The target is an ankyrin repeat domain-containing protein from Paenibacillus.

Target sequence: MCWGWTALHQAVDLSIDGTLQTGGSPGEEPVDILEYLLDRGADVHITDSKGSSPIDVAMSYKSEKIVQFLQEYRPVQPD

Starting antibody Fv, with heavy chain (HC) and light chain (LC) each numbered sequentially: VH: QVQLQQSGPDVVRPGVSVKISCKGSGYNFTDFYMHWVKQSHAKSLEWIGVIVPKNNRKKYNQKFKGKAAITVDKSSSTAYLELARLTSEDSAIYYCASGKYGWSLEYWGQGTSVTVSS VL: DIVLTQSPATLSVTPGDSVSLSCRASQTIYDHLHWYQQKSHESPRLLIKYASTLLSGIPSRFSGSGSGTDFTLSINSVETEDFGMYFCQQDEEYPFTFGAGTKLELK

The two are predicted to dock like this:
Amino acid sequence: MCWGWTALHQAVDLSIDGTLQTGGSPGEEPVDILEYLLDRGADVHITDSKGSSPIDVAMSYKSEKIVQFLQEYRPVQPD
Amino acid sequence: QVQLQQSGPDVVRPGVSVKISCKGSGYNFTDFYMHWVKQSHAKSLEWIGVIVPKNNRKKYNQKFKGKAAITVDKSSSTAYLELARLTSEDSAIYYCASGKYGWSLEYWGQGTSVTVSS
Amino acid sequence: DIVLTQSPATLSVTPGDSVSLSCRASQTIYDHLHWYQQKSHESPRLLIKYASTLLSGIPSRFSGSGSGTDFTLSINSVETEDFGMYFCQQDEEYPFTFGAGTKLELK
Repeated sequence: MCWGWTALHQAVDLSIDGTLQTGGSPGEEPVDILEYLLDRGADVHITDSKGSSPIDVAMSYKSEKIVQFLQEYRPVQPD
Repeated sequence: QVQLQQSGPDVVRPGVSVKISCKGSGYNFTDFYMHWVKQSHAKSLEWIGVIVPKNNRKKYNQKFKGKAAITVDKSSSTAYLELARLTSEDSAIYYCASGKYGWSLEYWGQGTSVTVSS
Repeated sequence: DIVLTQSPATLSVTPGDSVSLSCRASQTIYDHLHWYQQKSHESPRLLIKYASTLLSGIPSRFSGSGSGTDFTLSINSVETEDFGMYFCQQDEEYPFTFGAGTKLELK
């Protein structure tokens, strides 16, 4: 566990690791918690104490789905 | 293959409203955001706003608040843009455009020409 | 609002020339810059997303580079079907904005 993890870092880790631990395949990683956090203003650019962003966590797992999702997802926030 | 089919051109008088439709096919309509973009002649594109069909959340460019209203009908996989109290400045081509998670606008309708003439 | 400044406004070339089109953002948009082509009487067509990712079906003579505030679309050996307008667009913050475009035309 790295110091300075945001809720988004943790959610990315749990989504990917949870899929791996249950025998899931690439592309089965759930995004619903990531959508929830991003819809409420989570910032994909915030880095941990090592300079790693939530995307970097997904890259370290080699999760193409979650990397693409974090790069492309743009929530529609309330005005 | 994804397709966005827009309603035909409108020629209208100043002061009235127009409603443009955009029917999506070839994909799960609720998985994609629907955007509307204005193109004035010979010029730049302006983002009007977005609707998330899954939860009906909307965001408008401040310049178009009070002018534009974006809605969807999920049962017909159709998005709508309504433009109110038209003036000659509203004469343009209006596009719907779609992207799954964001605003790299991968799919575009053919455009709907709106002409406001006296 | 984030302003995207495209230059040059017009680029006149002969087929076979290689060209670069510039897009500059008024503040950092990281890699959240997309490039579109629009030919006469057509809808815009997404060429490159996230500064450098070429969409499937787009010829490899197109490439994109840059991050932060300075971005470049390059066309290696322009072909006649490449003439038209090119727009950059950012999605880093609302409202999403487009550049005014660069017209690529035959010399």

Every structure and binding outcome here comes from prediction, and none has been measured.

## Mutant 1

HC W103N + LC Y30L + LC H32Y is predicted to boost binding over the starting design, which could not be placed reliably on the target. In CDR-H3, HC Asn103 hydrogen-bonds to target Glu72. In CDR-L1, LC Leu30 rests against target His45, while LC Tyr32 hydrogen-bonds to that histidine and packs on target Arg74. The three mutations share the credit, and this becomes the current lead.

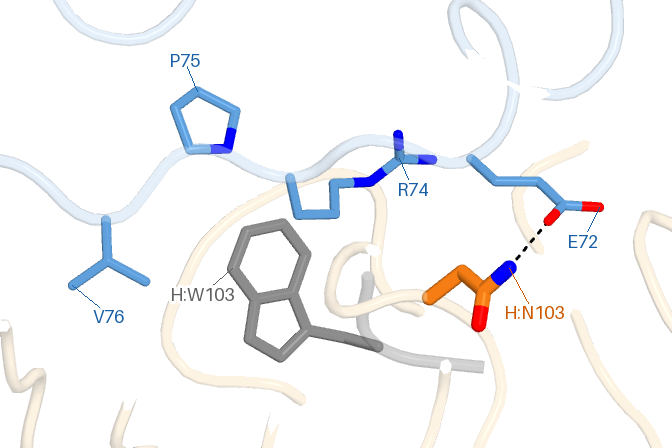
HC W103N near target Glu72 and Arg74, with the old side chain gray, the new one orange and target residues blue. Throughout, dashed lines are the polar contacts of just the one model drawn; the discussion ignores those that don't recur across predictions.

## Mutant 2

With HC F32H + HC N103Q + LC D31N, predicted binding is about the same. HC 32 and LC 31 make no lasting contact before or after. The longer HC Gln103 loses the hydrogen bond to target Glu72 but packs on both Glu72 and Arg74, where LC Tyr94 takes over from LC Tyr32. The current lead stays.

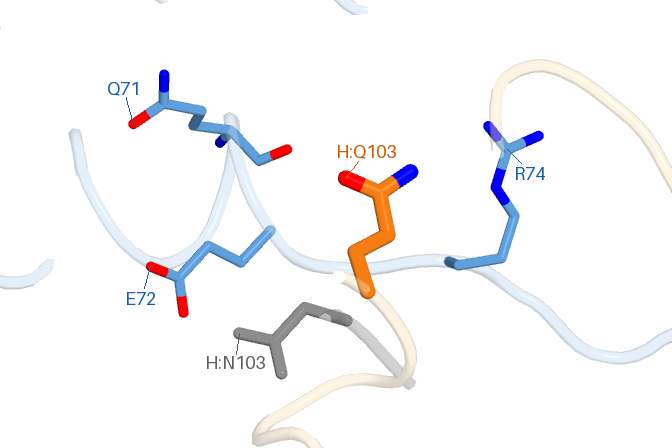
HC N103Q beside target Gln71, Glu72 and Arg74.

## Mutant 3

HC K59R + HC Y101N + LC L30F also leaves predicted binding essentially unchanged and is set aside. HC 59 still only grazes target Val76, and LC 30 still meets His45. In CDR-H3, HC Asn101 gives up the tyrosine's packing on target Phe69 and Glu72 but keeps Tyr73 and a backbone-to-backbone hydrogen bond with Arg74. A new contact between LC Tyr50 and target Gln71 may help compensate.

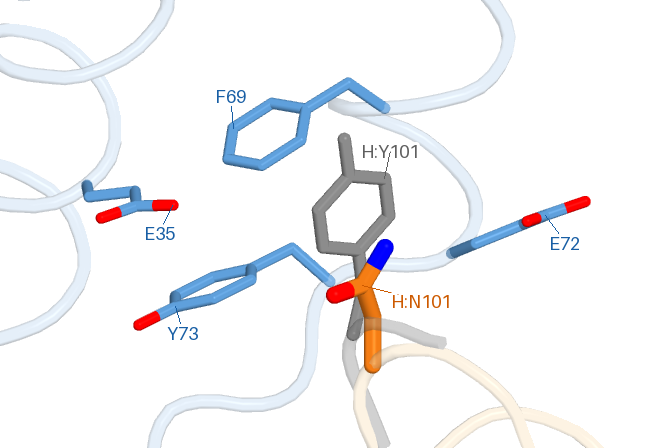
HC Y101N among target Glu35, Phe69, Glu72 and Tyr73.

## Mutant 4

HC G102N is predicted to bind far more tightly and becomes the current lead. This CDR-H3 glycine hardly reached target Arg74. Asparagine packs against it and hydrogen-bonds to the backbone of Glu72, suggesting that a small amide fills an unused polar space. LC Tyr50 also bonds to that backbone, and HC Lys59 gains a salt bridge to target Asp79, although HC Asn103 stops packing on Glu72.

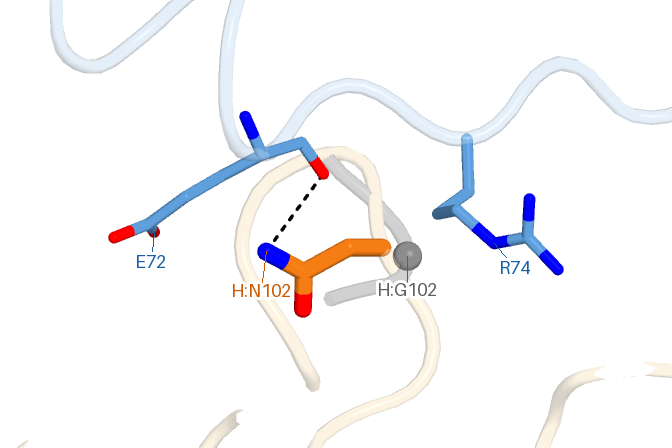
HC G102N next to target Glu72 and Arg74.

## Mutant 5

HC Y33M is computed to be strongly unfavorable and is rejected. In CDR-H1, HC Tyr33 hydrogen-bonds to the backbone of target Arg74 and packs on Arg74 and Val76. Methionine, with neither ring nor hydroxyl, keeps only Val76. HC Asn102 also loses its packing on Arg74, and HC Arg57 its bond to the Val76 backbone, so the tyrosine seems to support its neighbors too.

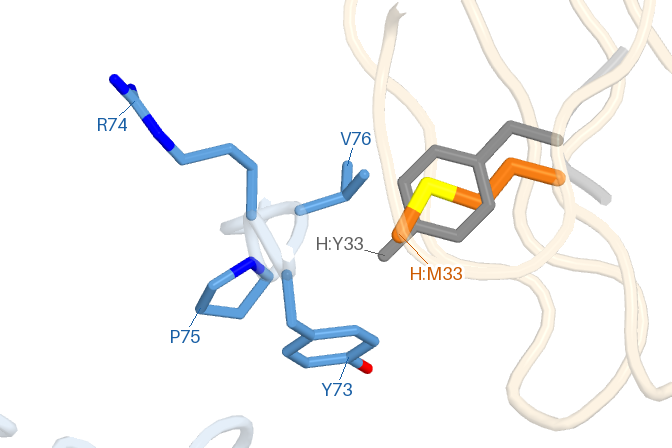
HC Y33M along the target loop from Tyr73 to Val76.

## Mutant 6

LC D91E is predicted to diminish binding, so the aspartate stays. Either acid at this CDR-L3 position forms a salt bridge with target Arg74 and a hydrogen bond to it through the LC backbone. HC Asn102 shifts its bond from the backbone of target Glu72 to the side chain. These contacts do not clearly explain the loss, though the longer acid may fit less comfortably.

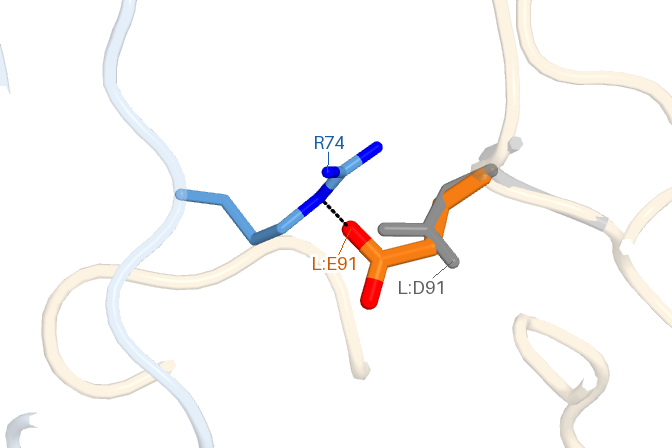
LC D91E facing target Arg74.

## Mutant 7

HC K100F is predicted to boost binding greatly and takes over as the current lead. The CDR-H3 lysine had no stable partner, whereas phenylalanine lies against Lys65, Gln68 and Phe69 on a target helix, plausibly covering exposed nonpolar surface. Salt bridges appear from HC Asp31 to target Lys65 and from HC Lys54 to target Asp32, and HC Lys58 pairs backbones with target Asp79. Meanwhile, HC Arg57 lets go of Val76, and HC Tyr101 of Tyr73.

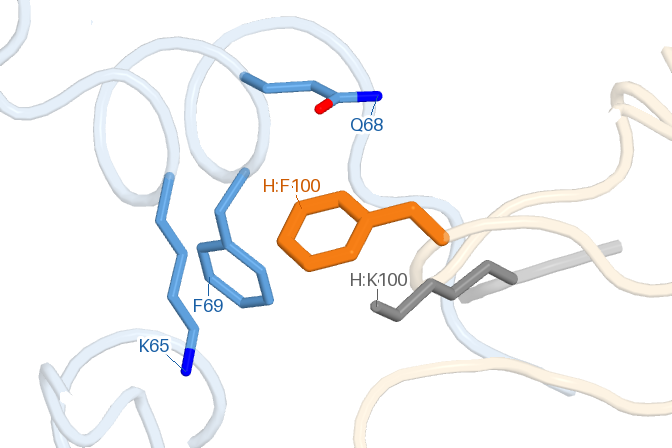
HC K100F by target Lys65, Gln68 and Phe69.

## Mutant 8

LC Y50R is computed to be roughly neutral and is not kept. In CDR-L2, the tyrosine's packing on target Glu72 gives way to a hydrogen bond between arginine and the Gln71 backbone, apparently an even trade.

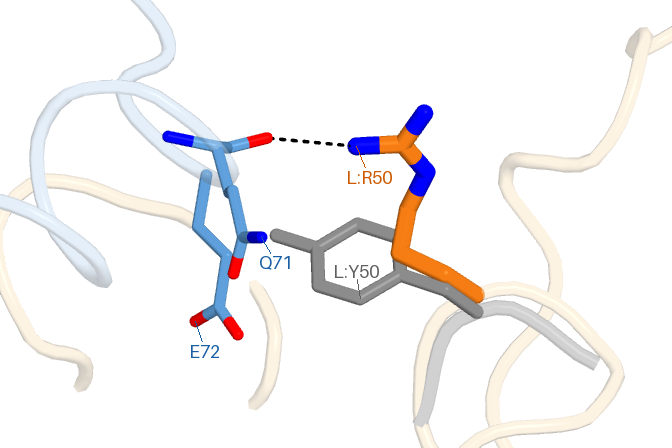
LC Y50R near target Gln71 and Glu72.

## Mutant 9

HC Y33R + HC F100K + HC Y101S is predicted to bind far more weakly and is discarded. HC Arg33 still bonds to the target Arg74 backbone and adds a bond to Tyr73, but no longer packs on Arg74 or Val76. HC Lys100 loses the helix contacts, and the salt bridges gained in mutant 7 vanish. HC Ser101 touches only Tyr73, giving up Val31, Phe69 and the backbone bond to Arg74. HC Arg57 also approaches the like-charged target Arg40. With three rings removed together, no single loss can take the blame.

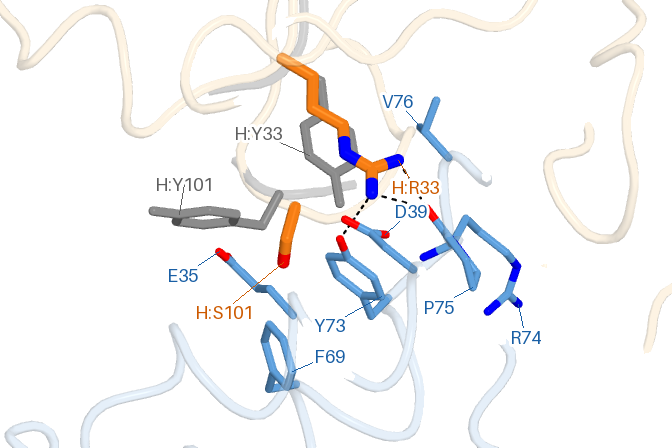
HC Y33R and HC Y101S near target Phe69, Tyr73, Arg74 and Val76, with the old binder laid onto the new pose.

## Mutant 10

HC R57W is computed to be unfavorable, and the current lead stands. In CDR-H2, the arginine packs on target Pro78, while tryptophan sits on Val76 and Gln77. Its bulk may displace this loop, since three other contacts disappear: HC Tyr33 packing on Arg74, HC Val50 packing on Val76, and the HC Lys58 backbone bond to Asp79.

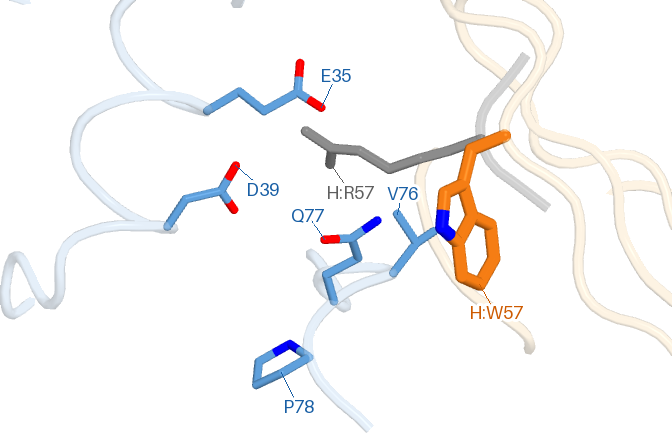
HC R57W beside target Val76, Gln77 and Pro78.

## Mutant 11

HC K59P + LC Y32R + LC Y50K is predicted to bind more weakly and is dropped. HC Pro59, in CDR-H2, exchanges the salt bridge to target Asp79 for packing on Val76. LC Arg32 still packs on target Arg74 but brings two positive charges together. LC Lys50 leaves Glu72 for the Gln71 backbone, as arginine did harmlessly in mutant 8. That makes the first two mutations likelier culprits, though neither is isolated. The three contacts lost in mutant 10 go here too.

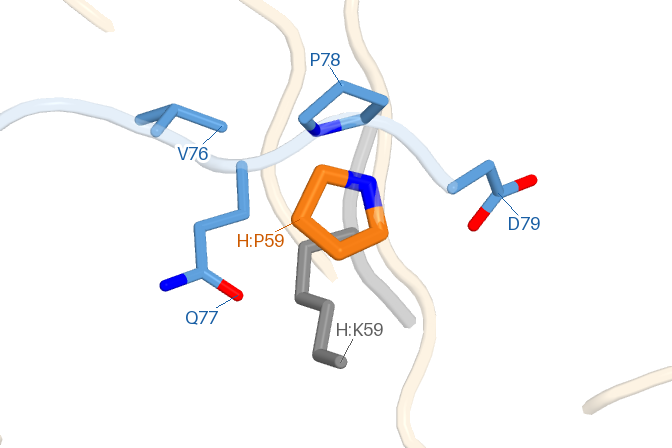
HC K59P along the target stretch from Val76 to Asp79.

## Mutant 12

HC D31E makes little difference to predicted binding and is not carried forward. Both acids form the salt bridge to target Lys65, so this CDR-H1 position appears more tolerant of extra length than LC 91.

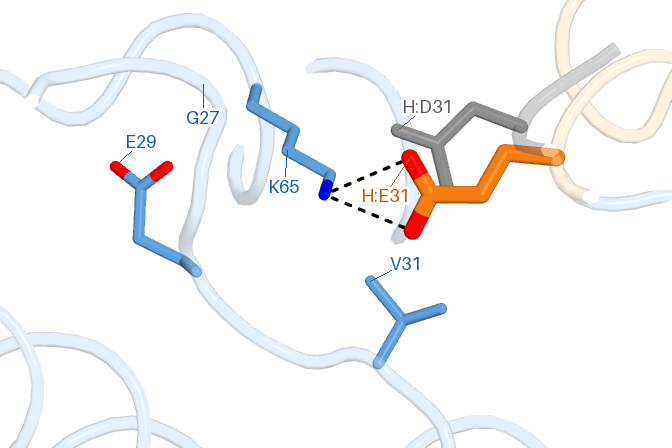
HC D31E near target Val31 and Lys65.

## Mutant 13

HC Y33L + HC F100Y + HC N103S is predicted to diminish binding sharply and is rejected. No reliable pose emerges, so there are no new contacts to read. Leucine cannot supply the hydrogen bond that HC Tyr33 makes to the target Arg74 backbone, echoing mutant 5. The added hydroxyl at HC 100 or the shorter HC 103 could also contribute.

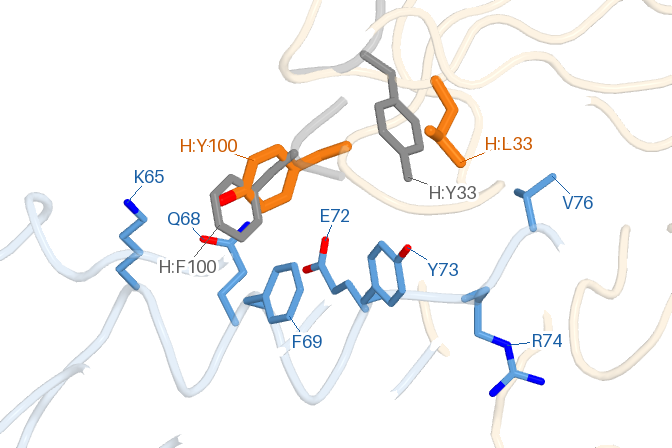
HC Y33L and HC F100Y with target Lys65, Gln68, Phe69, Arg74 and Val76.

## Mutant 14

For LC E92G, predicted binding stays about level, and the current lead is retained. Glutamate and glycine alike merely brush target Arg74 from CDR-L3. Unlike neighboring LC Asp91, this acid forms no salt bridge and seems dispensable.

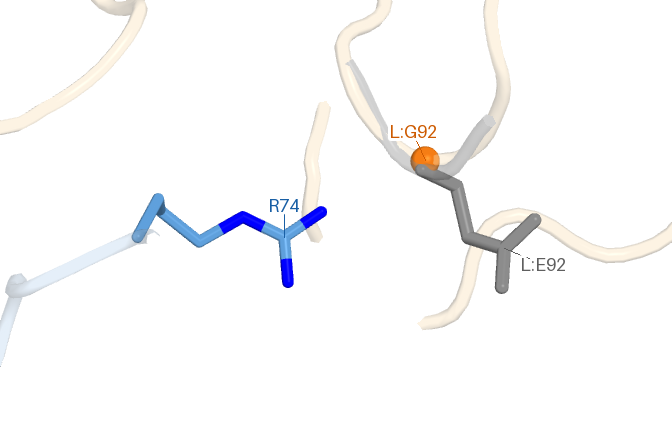
LC E92G near target Arg74.

## Mutant 15

HC Y101M is computed to be unfavorable and is not adopted. Methionine keeps target Phe69 and the backbone bond to Arg74, and exchanges Val31 for Glu35 and Tyr73. HC Asn102, however, stops packing on Arg74. The ring may help position this loop in the current lead, although asparagine was tolerated in mutant 3, alongside other mutations and before HC Phe100 and Asn102 arrived.

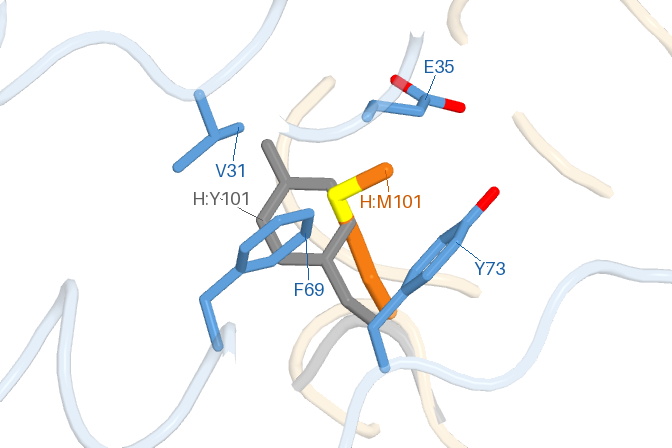
HC Y101M among target Val31, Glu35, Phe69 and Tyr73.

## Mutant 16

LC Y50N is computed to be about neutral, so the tyrosine remains. The smaller asparagine scarcely reaches target Glu72, while HC Arg57 regains its bond to the Val76 backbone. As in mutant 8, the ring's packing appears replaceable.

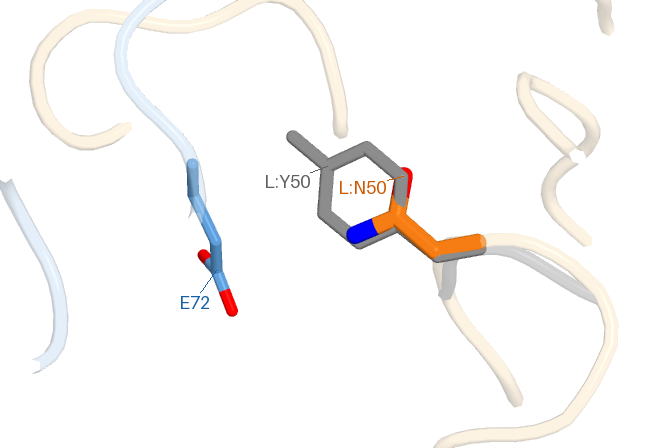
LC Y50N beside target Glu72.

## What the target wants

The best design is mutant 7, which carries HC K100F + HC G102N + HC W103N + LC Y30L + LC H32Y. It has a confidently modelled interface and is predicted to bind far more tightly than the starting design.

Final sequence: VH: QVQLQQSGPDVVRPGVSVKISCKGSGYNFTDFYMHWVKQSHAKSLEWIGVIVPKNNRKKYNQKFKGKAAITVDKSSSTAYLELARLTSEDSAIYYCASGFYNNSLEYWGQGTSVTVSS VL: DIVLTQSPATLSVTPGDSVSLSCRASQTILDYLHWYQQKSHESPRLLIKYASTLLSGIPSRFSGSGSGTDFTLSINSVETEDFGMYFCQQDEEYPFTFGAGTKLELK

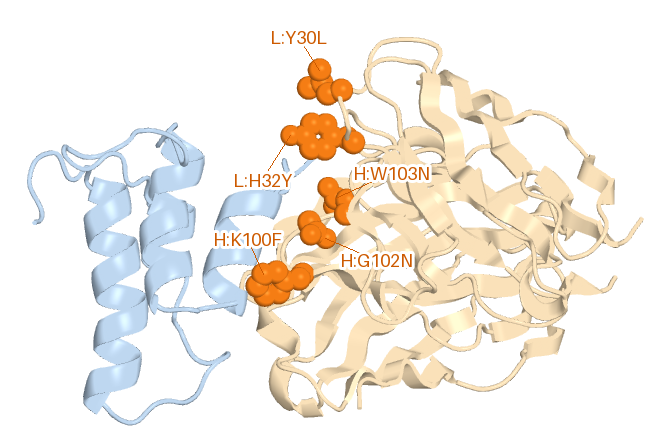
The final complex, with the target pale blue, the binder pale orange and side chains that differ from the start as orange spheres.

The predictions favor surrounding target Arg74. Tyrosine at HC 33 provides packing and a hydrogen bond to its backbone, aspartate at LC 91 pairs with its charge, and LC Tyr32 rests against it. A small amide at HC 102 links it to Glu72. On the adjacent helix, they favor phenylalanine at HC 100 over lysine, with tyrosine at HC 101 covering target Phe69 and Val31.

Complementary charges ring this center, though most were not tested alone: an acid at HC 31 for target Lys65, HC Lys54 for Asp32 and Glu35, LC Lys49 for Glu72, and HC Lys59 and HC Lys65 for Asp79. LC 50 and LC 92 tolerate varied side chains.

The predictions argue against replacing HC Tyr33, lengthening LC Asp91, or placing tryptophan at HC 57 or methionine at HC 101. More tentatively, they discourage proline at HC 59 and a positive charge at LC 32, beside target Arg74.